# Side-chain changes in a minibinder against a Brevundimonas Hpt domain-containing protein

Target, an Hpt domain-containing protein from Brevundimonas: MSGIPEALRARFVERCRADLETLEGRPDQGVLHRLAHGLSGAGGTFGHPEISGAAGRIDDVLADGGEPEPGDLDALADALRAVIRSAG

Starting binder: SMTLEEFKEKVISAYKNRNPLSYEELRELIEEAKKEISAEEIVKFFKKVADKIGFDLEELKEILEHIDPEFKEEFEKLEQ

Computed backbone of the complex, before any changes:
């Protein structure tokens, strides 16, 4: 594949595993904000617009001082699971 | 033919508008930028804006290093 080097892709998969564990642990808003913010750019660059989309919506709401929608939290978790499944 | 200001705007705009550049798009943009912009200036820019554009800096460094090994040398210079 002429796209993303395999080493970078594998590292991103491991990040997705760690981020999913964090997300499932019901993190406080500060932890959630940092997680969503860091996935909002990287998700798209690694070819997963579903991750960057959900993460970006969560990031926007938290930056505005609001509460993330449960549907967006579920969408992010589902997108992370999909990445992990296709790597395995 | 790309100025530093044009390069910065393209990167920030893509991420600000929630349309992040793919790896291939980032690579191609950086290859074009390097025709007129030094690796040092490119690295300084990304170090400054990594958080703003939704990246962990260490992950962004690894991406950039794979695109062009010269960036590894430039990041190391800034760390000293």
């Amino acid at each position: 594949m002429s796209g993303i080097p395999e080493a970078l892709r594998a590292r991103f998969v491991e990040r997705c595993r760690a981020d999913l564990e964090t997300l499932e642990g019901r993190p406080d808003q500060g932890v959630l904000h940092r997680l969503a913010h860091g996935l909002s750019g990287a998700g798209g660059t690694f070819g997963h617009p579903e991750i960057s989309g959900a993460a970006g919506r969560i990031d926007d709401v938290l930056a505005d001082g609001g509460e993330p929608e449960p549907g967006d939290l579920d969408a992010l978790a589902d997108a992370l699971r999909a990445v992990i499944r296709s790597a395995g | 033919s790309m100025t530093l200001e044009e390069f910065k705007e393209k990167v920030i705009s893509a991420y600000k508008n929630r349309n992040p550049l793919s790896y291939e798009e980032l690579r191609e943009l950086i290859e074009e930028a390097k025709k007129e912009i030094s690796a040092e200036e490119i690295v300084k820019f990304f170090k400054k804006v990594a958080d703003k554009i939704g990246f962990d800096l260490e992950e962004l460094k690894e991406i950039l290093e794979h695109i062009d090994p010269e960036f590894k040398e430039e990041f190391e210079k800034l760390e000293q």

All structures and binding effects here are computed rather than measured, so experiments might show something different.

1. Problem: Estimate whether the binder change F55L improves, impairs or maintains binding. Solution: It likely improves predicted binding. In a binder loop, Phe55 rests against target Gly41, Ala42 and Thr45. Leu55 keeps only the Ala42 contact, and binder Ile63 loses touch with target Phe46. These losses do not explain the gain, though a smaller, nonaromatic side chain may fit more easily against the target helix. This mutant becomes the incumbent, the best design so far.

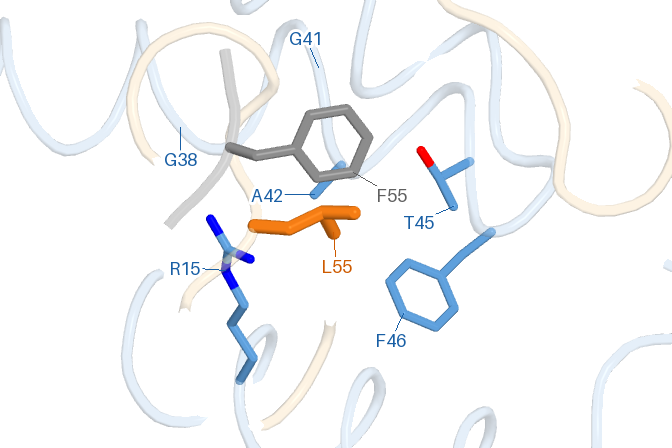
F55L, with the old side chain in gray, the new one in orange, and target Arg15, Gly38, Gly41, Ala42, Thr45 and Phe46 in blue. Dashes in these pictures mark polar contacts in a single prediction; the text follows the consensus of the predictions, so the two can differ.

2. Problem: Would E62M make the binder better? Solution: Probably, yes, according to the prediction. Glu62, in the binder's fourth helix, forms a salt bridge with target Arg11. Met62 instead lies against target Ala7 and Leu8, and binder Glu59 also reaches Leu8. Covering this nonpolar patch with a flexible, hydrophobic side chain seems worth more than the ion pair. E62M joins F55L in the incumbent.

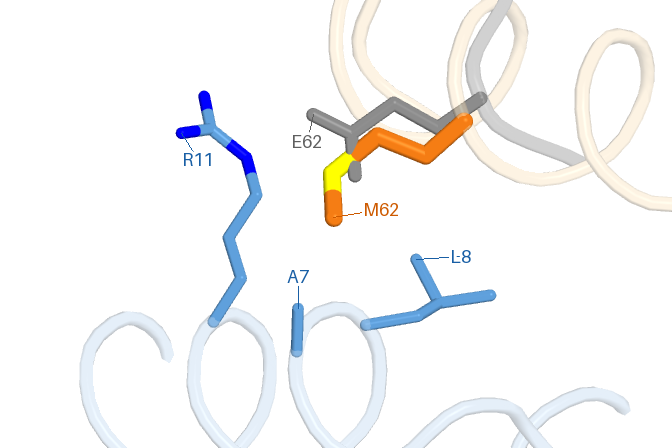
E62M beside target Ala7, Leu8 and Arg11.

3. Problem: Would E59K count as an affinity-maturing change? Solution: No, it sharply erodes predicted affinity. Glu59, in the binder's fourth helix, touches target Leu8 and Phe46 and pairs with target Arg15. Lysine reverses the charge and would plausibly repel that arginine, but the mutant cannot be placed reliably on the target, so its contacts are unknown. Glu59 stays.

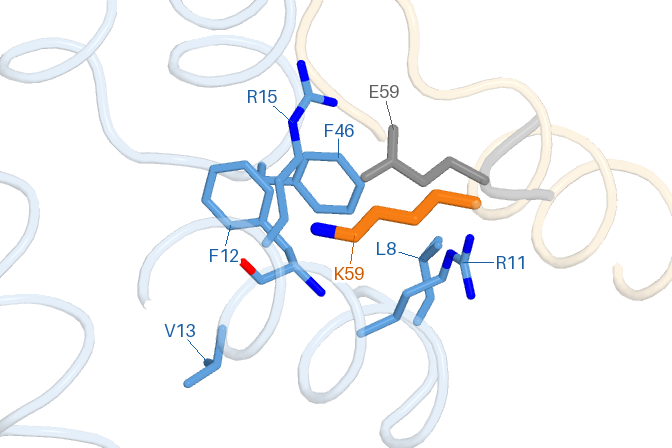
E59K laid onto the earlier design's pose, near target Leu8, Arg11, Arg15 and Phe46.

4. Problem: Does I53F strengthen binding to the target? Solution: No, modelled binding gets much weaker. Ile53, in the binder's third helix, only grazes target Gly41 and Ala42, while Phe53 brushes His37 and Gly38. Some contacts appear elsewhere, but hydrogen bonds from binder Tyr15 to target Thr45 and from binder Gly54 to target Arg15 disappear, as does binder Tyr23's contact with target Leu8. The bulky ring may shift how the binder sits. The incumbent stands.

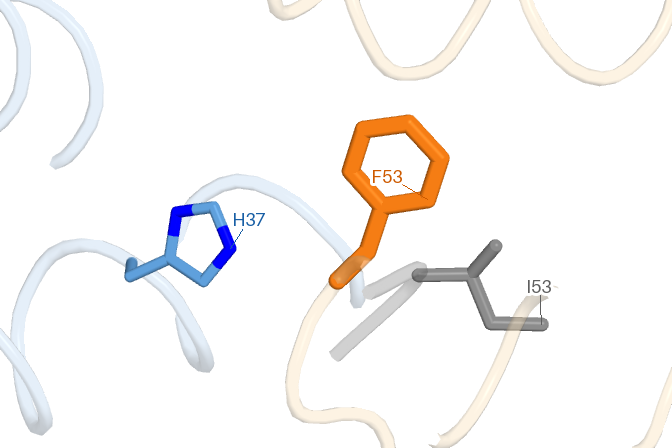
I53F beside target His37.

5. Problem: Tell me whether I53T affects binding. Solution: It doesn't appear to in the model. Binder Thr53 replaces isoleucine's faint contacts with a hydrogen bond between its backbone and that of target Ala42. Threonine is compact and beta-branched like isoleucine, which may be why it is tolerated. The change is not kept.

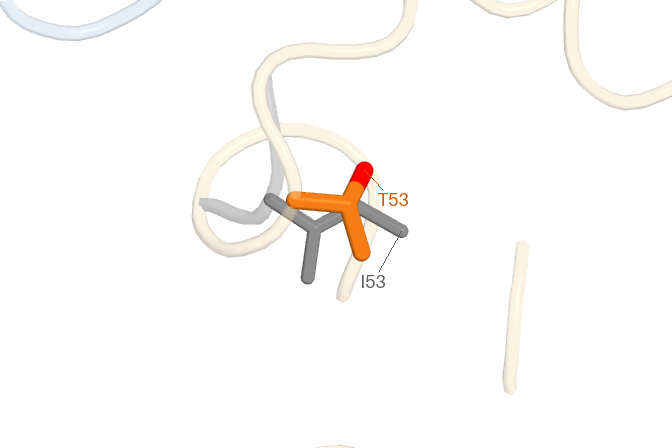
I53T, with no target residue near enough to draw.

6. Problem: Would ordering E59A give me a better binder than I have now? Solution: No, a far worse binder is predicted. Binder Ala59 scarcely reaches target Arg15, Ala42 and Phe46, giving up glutamate's salt bridge and close packing. Since alanine adds no opposing charge, this suggests that glutamate's own interactions matter. The incumbent is unchanged.

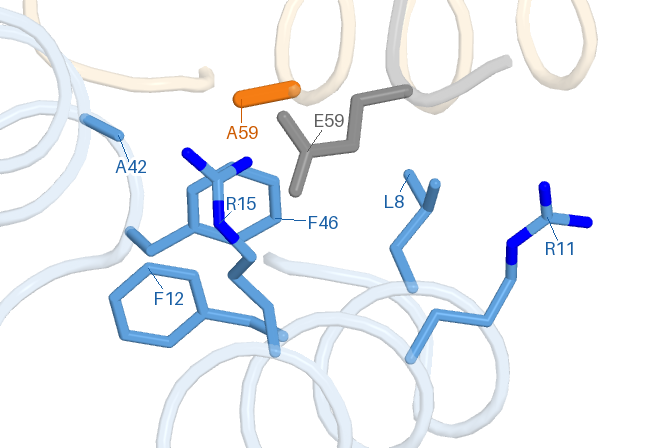
E59A among target Leu8, Arg15, Ala42 and Phe46.

7. Problem: Estimate whether E58T improves, impairs or maintains binding. Solution: It likely maintains predicted binding. In the binder's fourth helix, Glu58 and Thr58 both lean on target Arg11, so that contact seems not to need a charge. Binder Tyr15 loses its hydrogen bond to target Thr45, and binder Tyr23 parts from target Leu8, at no evident net cost. Those losses alone therefore probably do not explain I53F. Glu58 is retained.

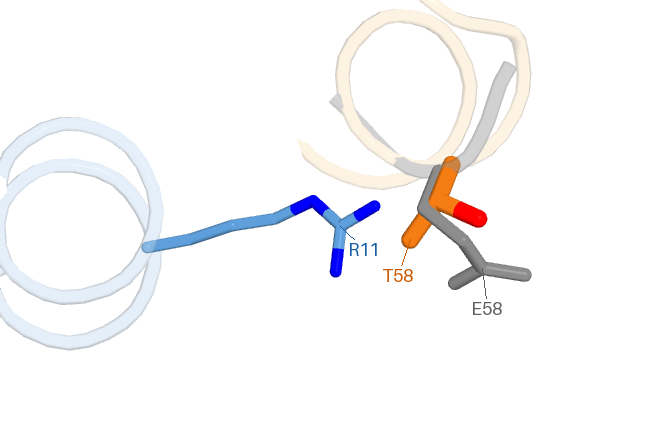
E58T beside target Arg11.

8. Problem: Would R18S make the binder better? Solution: Probably not; it looks worse in the model. From a binder loop, Arg18 hydrogen-bonds to target Ser40, lies along target Gly56 and Asp59, and forms salt bridges with target Asp59 and Asp60. Ser18 makes no lasting contact, presumably being too short, and lacking the charge, to engage this acidic patch. Arg18 stays.

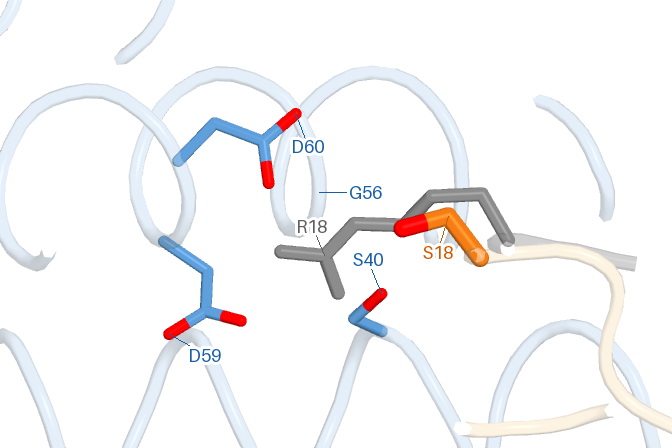
R18S opposite target Ser40, Gly56, Asp59 and Asp60.

9. Problem: Would E59W be considered affinity-maturing? Solution: No, computed affinity falls steeply. Binder Trp59 presses against target Phe12, Arg15, Gly38, Ala42 and Phe46 and hydrogen-bonds to the Gly38 backbone. However, the salt bridge to target Arg15 is gone, along with binder Gly54's hydrogen bond to that residue. Broader packing apparently cannot replace a well-placed negative charge. The incumbent holds.

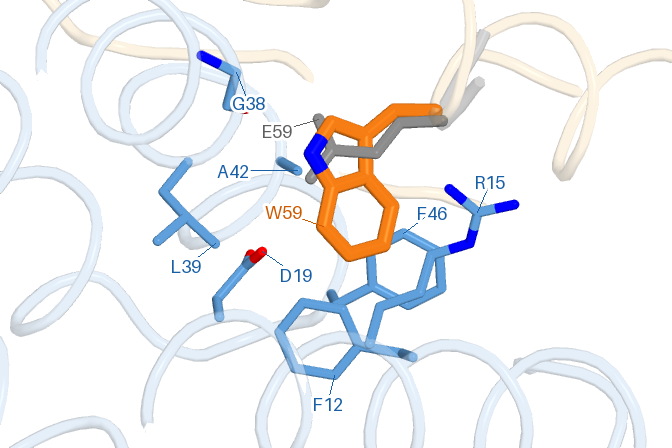
E59W, with the old binder laid onto the new pose, near target Phe12, Arg15, Gly38, Ala42 and Phe46.

10. Problem: Does R18G strengthen binding? Solution: No, binding is expected to weaken. Binder Gly18 keeps none of arginine's links to target Ser40, Gly56, Asp59 and Asp60. Glycine may also loosen the loop, but the similar result with serine points to the missing arginine as the common cause. This mutant is set aside.

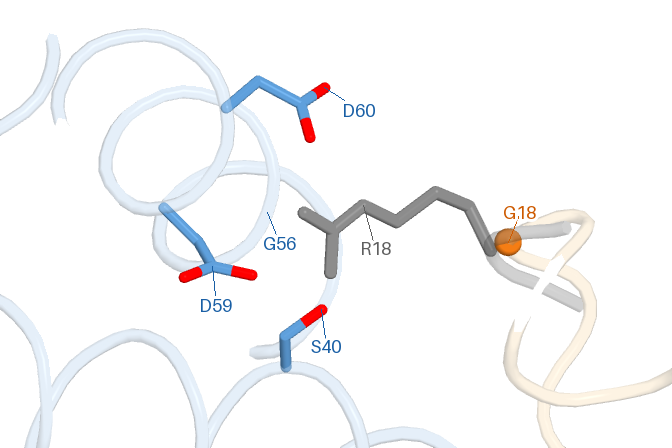
R18G opposite target Ser40, Gly56, Asp59 and Asp60.

11. Problem: Tell me whether D56E affects binding. Solution: It seems to: predicted binding improves. Asp56, in a binder loop, forms a salt bridge with target Arg11. Glu56 pairs with both Arg11 and Arg15 and rests against the latter, as binder Glu59 now does too. The extra methylene probably lets the same charge reach both arginines. D56E joins F55L and E62M in the incumbent.

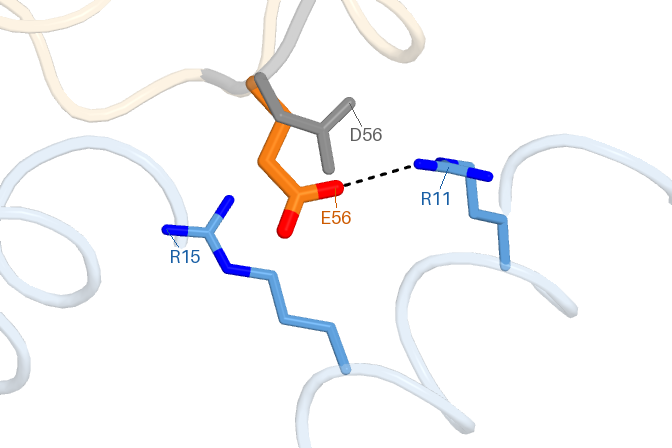
D56E beside target Arg11 and Arg15.

12. Problem: Would ordering S22T give me a better binder? Solution: No, an equivalent one is predicted. At this binder loop position, serine and threonine both just skim target Gly44 and Thr45, so the added methyl group seems to find little to do. Ser22 stays.

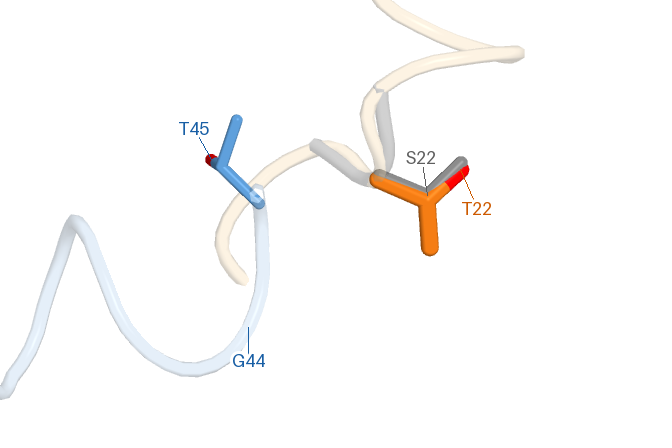
S22T near target Gly44 and Thr45.

13. Problem: Estimate whether I53Q improves, impairs or maintains binding. Solution: It likely impairs binding, by a large predicted margin. Binder Gln53, like isoleucine, only grazes target Gly41 and Ala42, while binder Glu59 loses its packing against target Arg15. These contacts explain little. With threonine tolerated and phenylalanine also costly, a compact, beta-branched residue may be needed to preserve the binder's local shape. The incumbent keeps Ile53.

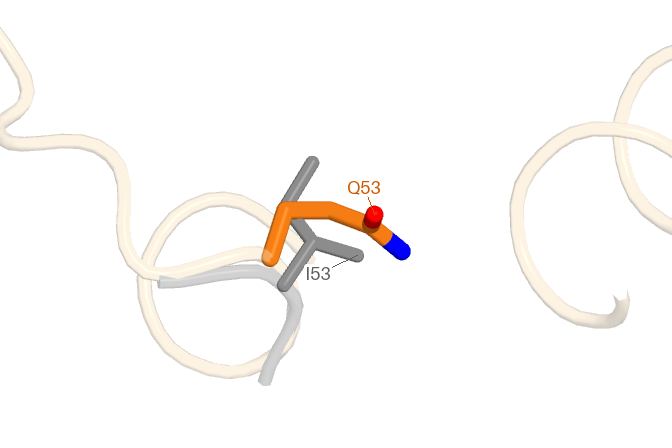
I53Q, with no target residue near enough to draw.

14. Problem: Would L21R make the binder better? Solution: Probably not; its modelled binding looks worse. In this binder loop, Leu21 and Arg21 both hydrogen-bond to target Thr45 through their backbone, so the contacts do not account for the decline. Leucine may help support the loop from within the binder. The change is dropped.

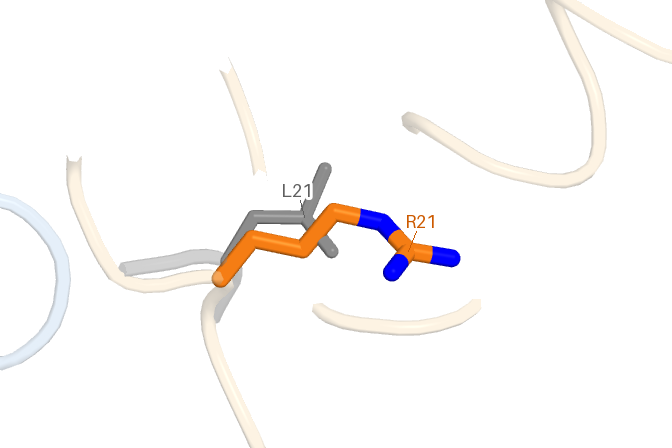
L21R, with no target residue close enough to show.

15. Problem: Would S22H count as affinity-maturing? Solution: No, predicted affinity stays flat. Binder His22 trades serine's glancing contacts with target Gly44 and Thr45 for packing against target Ser2. That residue lies in a loop at the chain's end and may be too mobile to offer much. The incumbent stands.

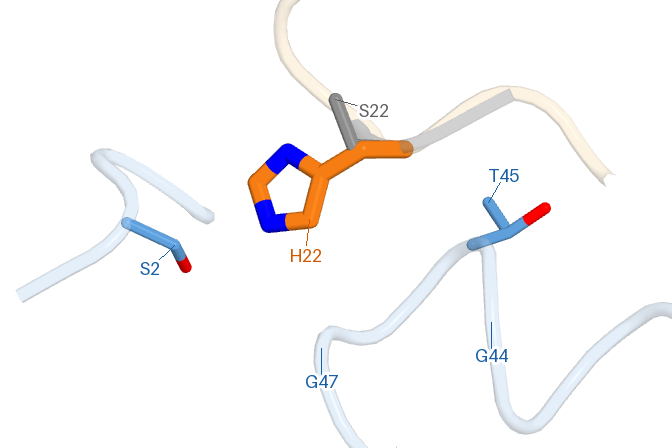
S22H near target Ser2, Gly44, Thr45 and Gly47.

16. Problem: Does L21V strengthen binding? Solution: No, computed binding gets far weaker. Binder Val21 keeps the backbone hydrogen bond to target Thr45. Nearby, however, binder Arg18 lets go of target Ser40 and Asp59 while settling against Asp60. Together with L21R, this suggests that leucine's shape supports the loop, with valine disturbing it enough to displace Arg18. Leu21 stays.

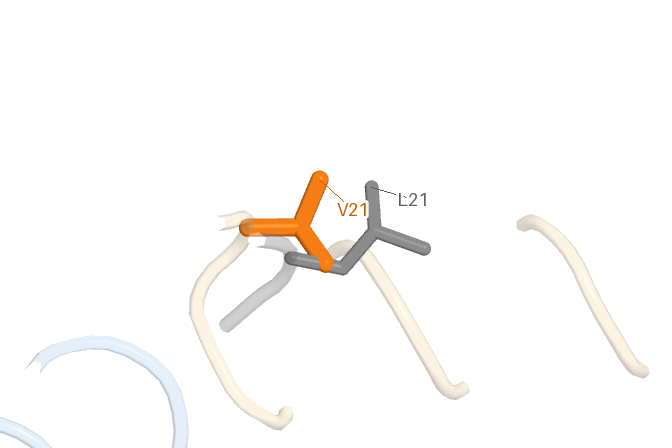
L21V, with no target residue close enough to show.

The best design overall carries F55L, D56E and E62M. It is predicted to bind far better than the starting design, and its interface is modelled with confidence.

Final binder: SMTLEEFKEKVISAYKNRNPLSYEELRELIEEAKKEISAEEIVKFFKKVADKIGLELEELKMILEHIDPEFKEEFEKLEQ

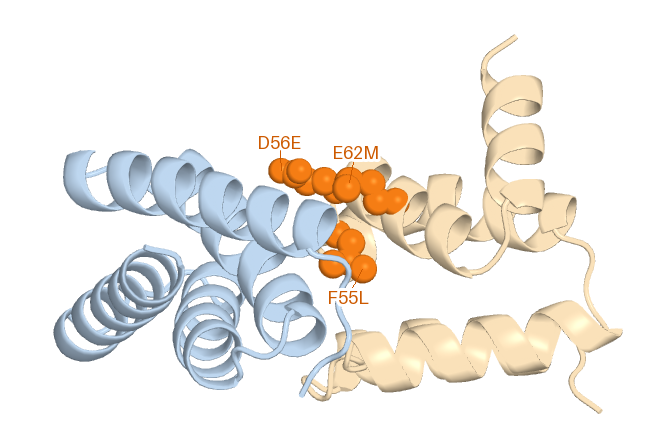
The whole final complex, with the target in pale blue, the binder in pale orange, and the side chains changed by F55L, D56E and E62M as orange spheres.

The predictions favor a binder that matches two charged regions of the target. Binder Glu56 and Glu59 suit the basic patch at target Arg11 and Arg15, while binder Arg18 suits target Asp59 and Asp60. Nonpolar contacts complement these: binder Met62 covers target Ala7 and Leu8, and in the final complex binder Leu55 meets target Ala42, Thr45 and Phe46. Binder Leu21 and a compact, beta-branched residue at position 53 seem to provide support, whereas positions 22 and 58 tolerate the changes tried.

On the binder, the predictions argue against removing the acid at 59, even for more packing, shortening Arg18, putting phenylalanine or glutamine at 53, or replacing Leu21 with arginine or valine.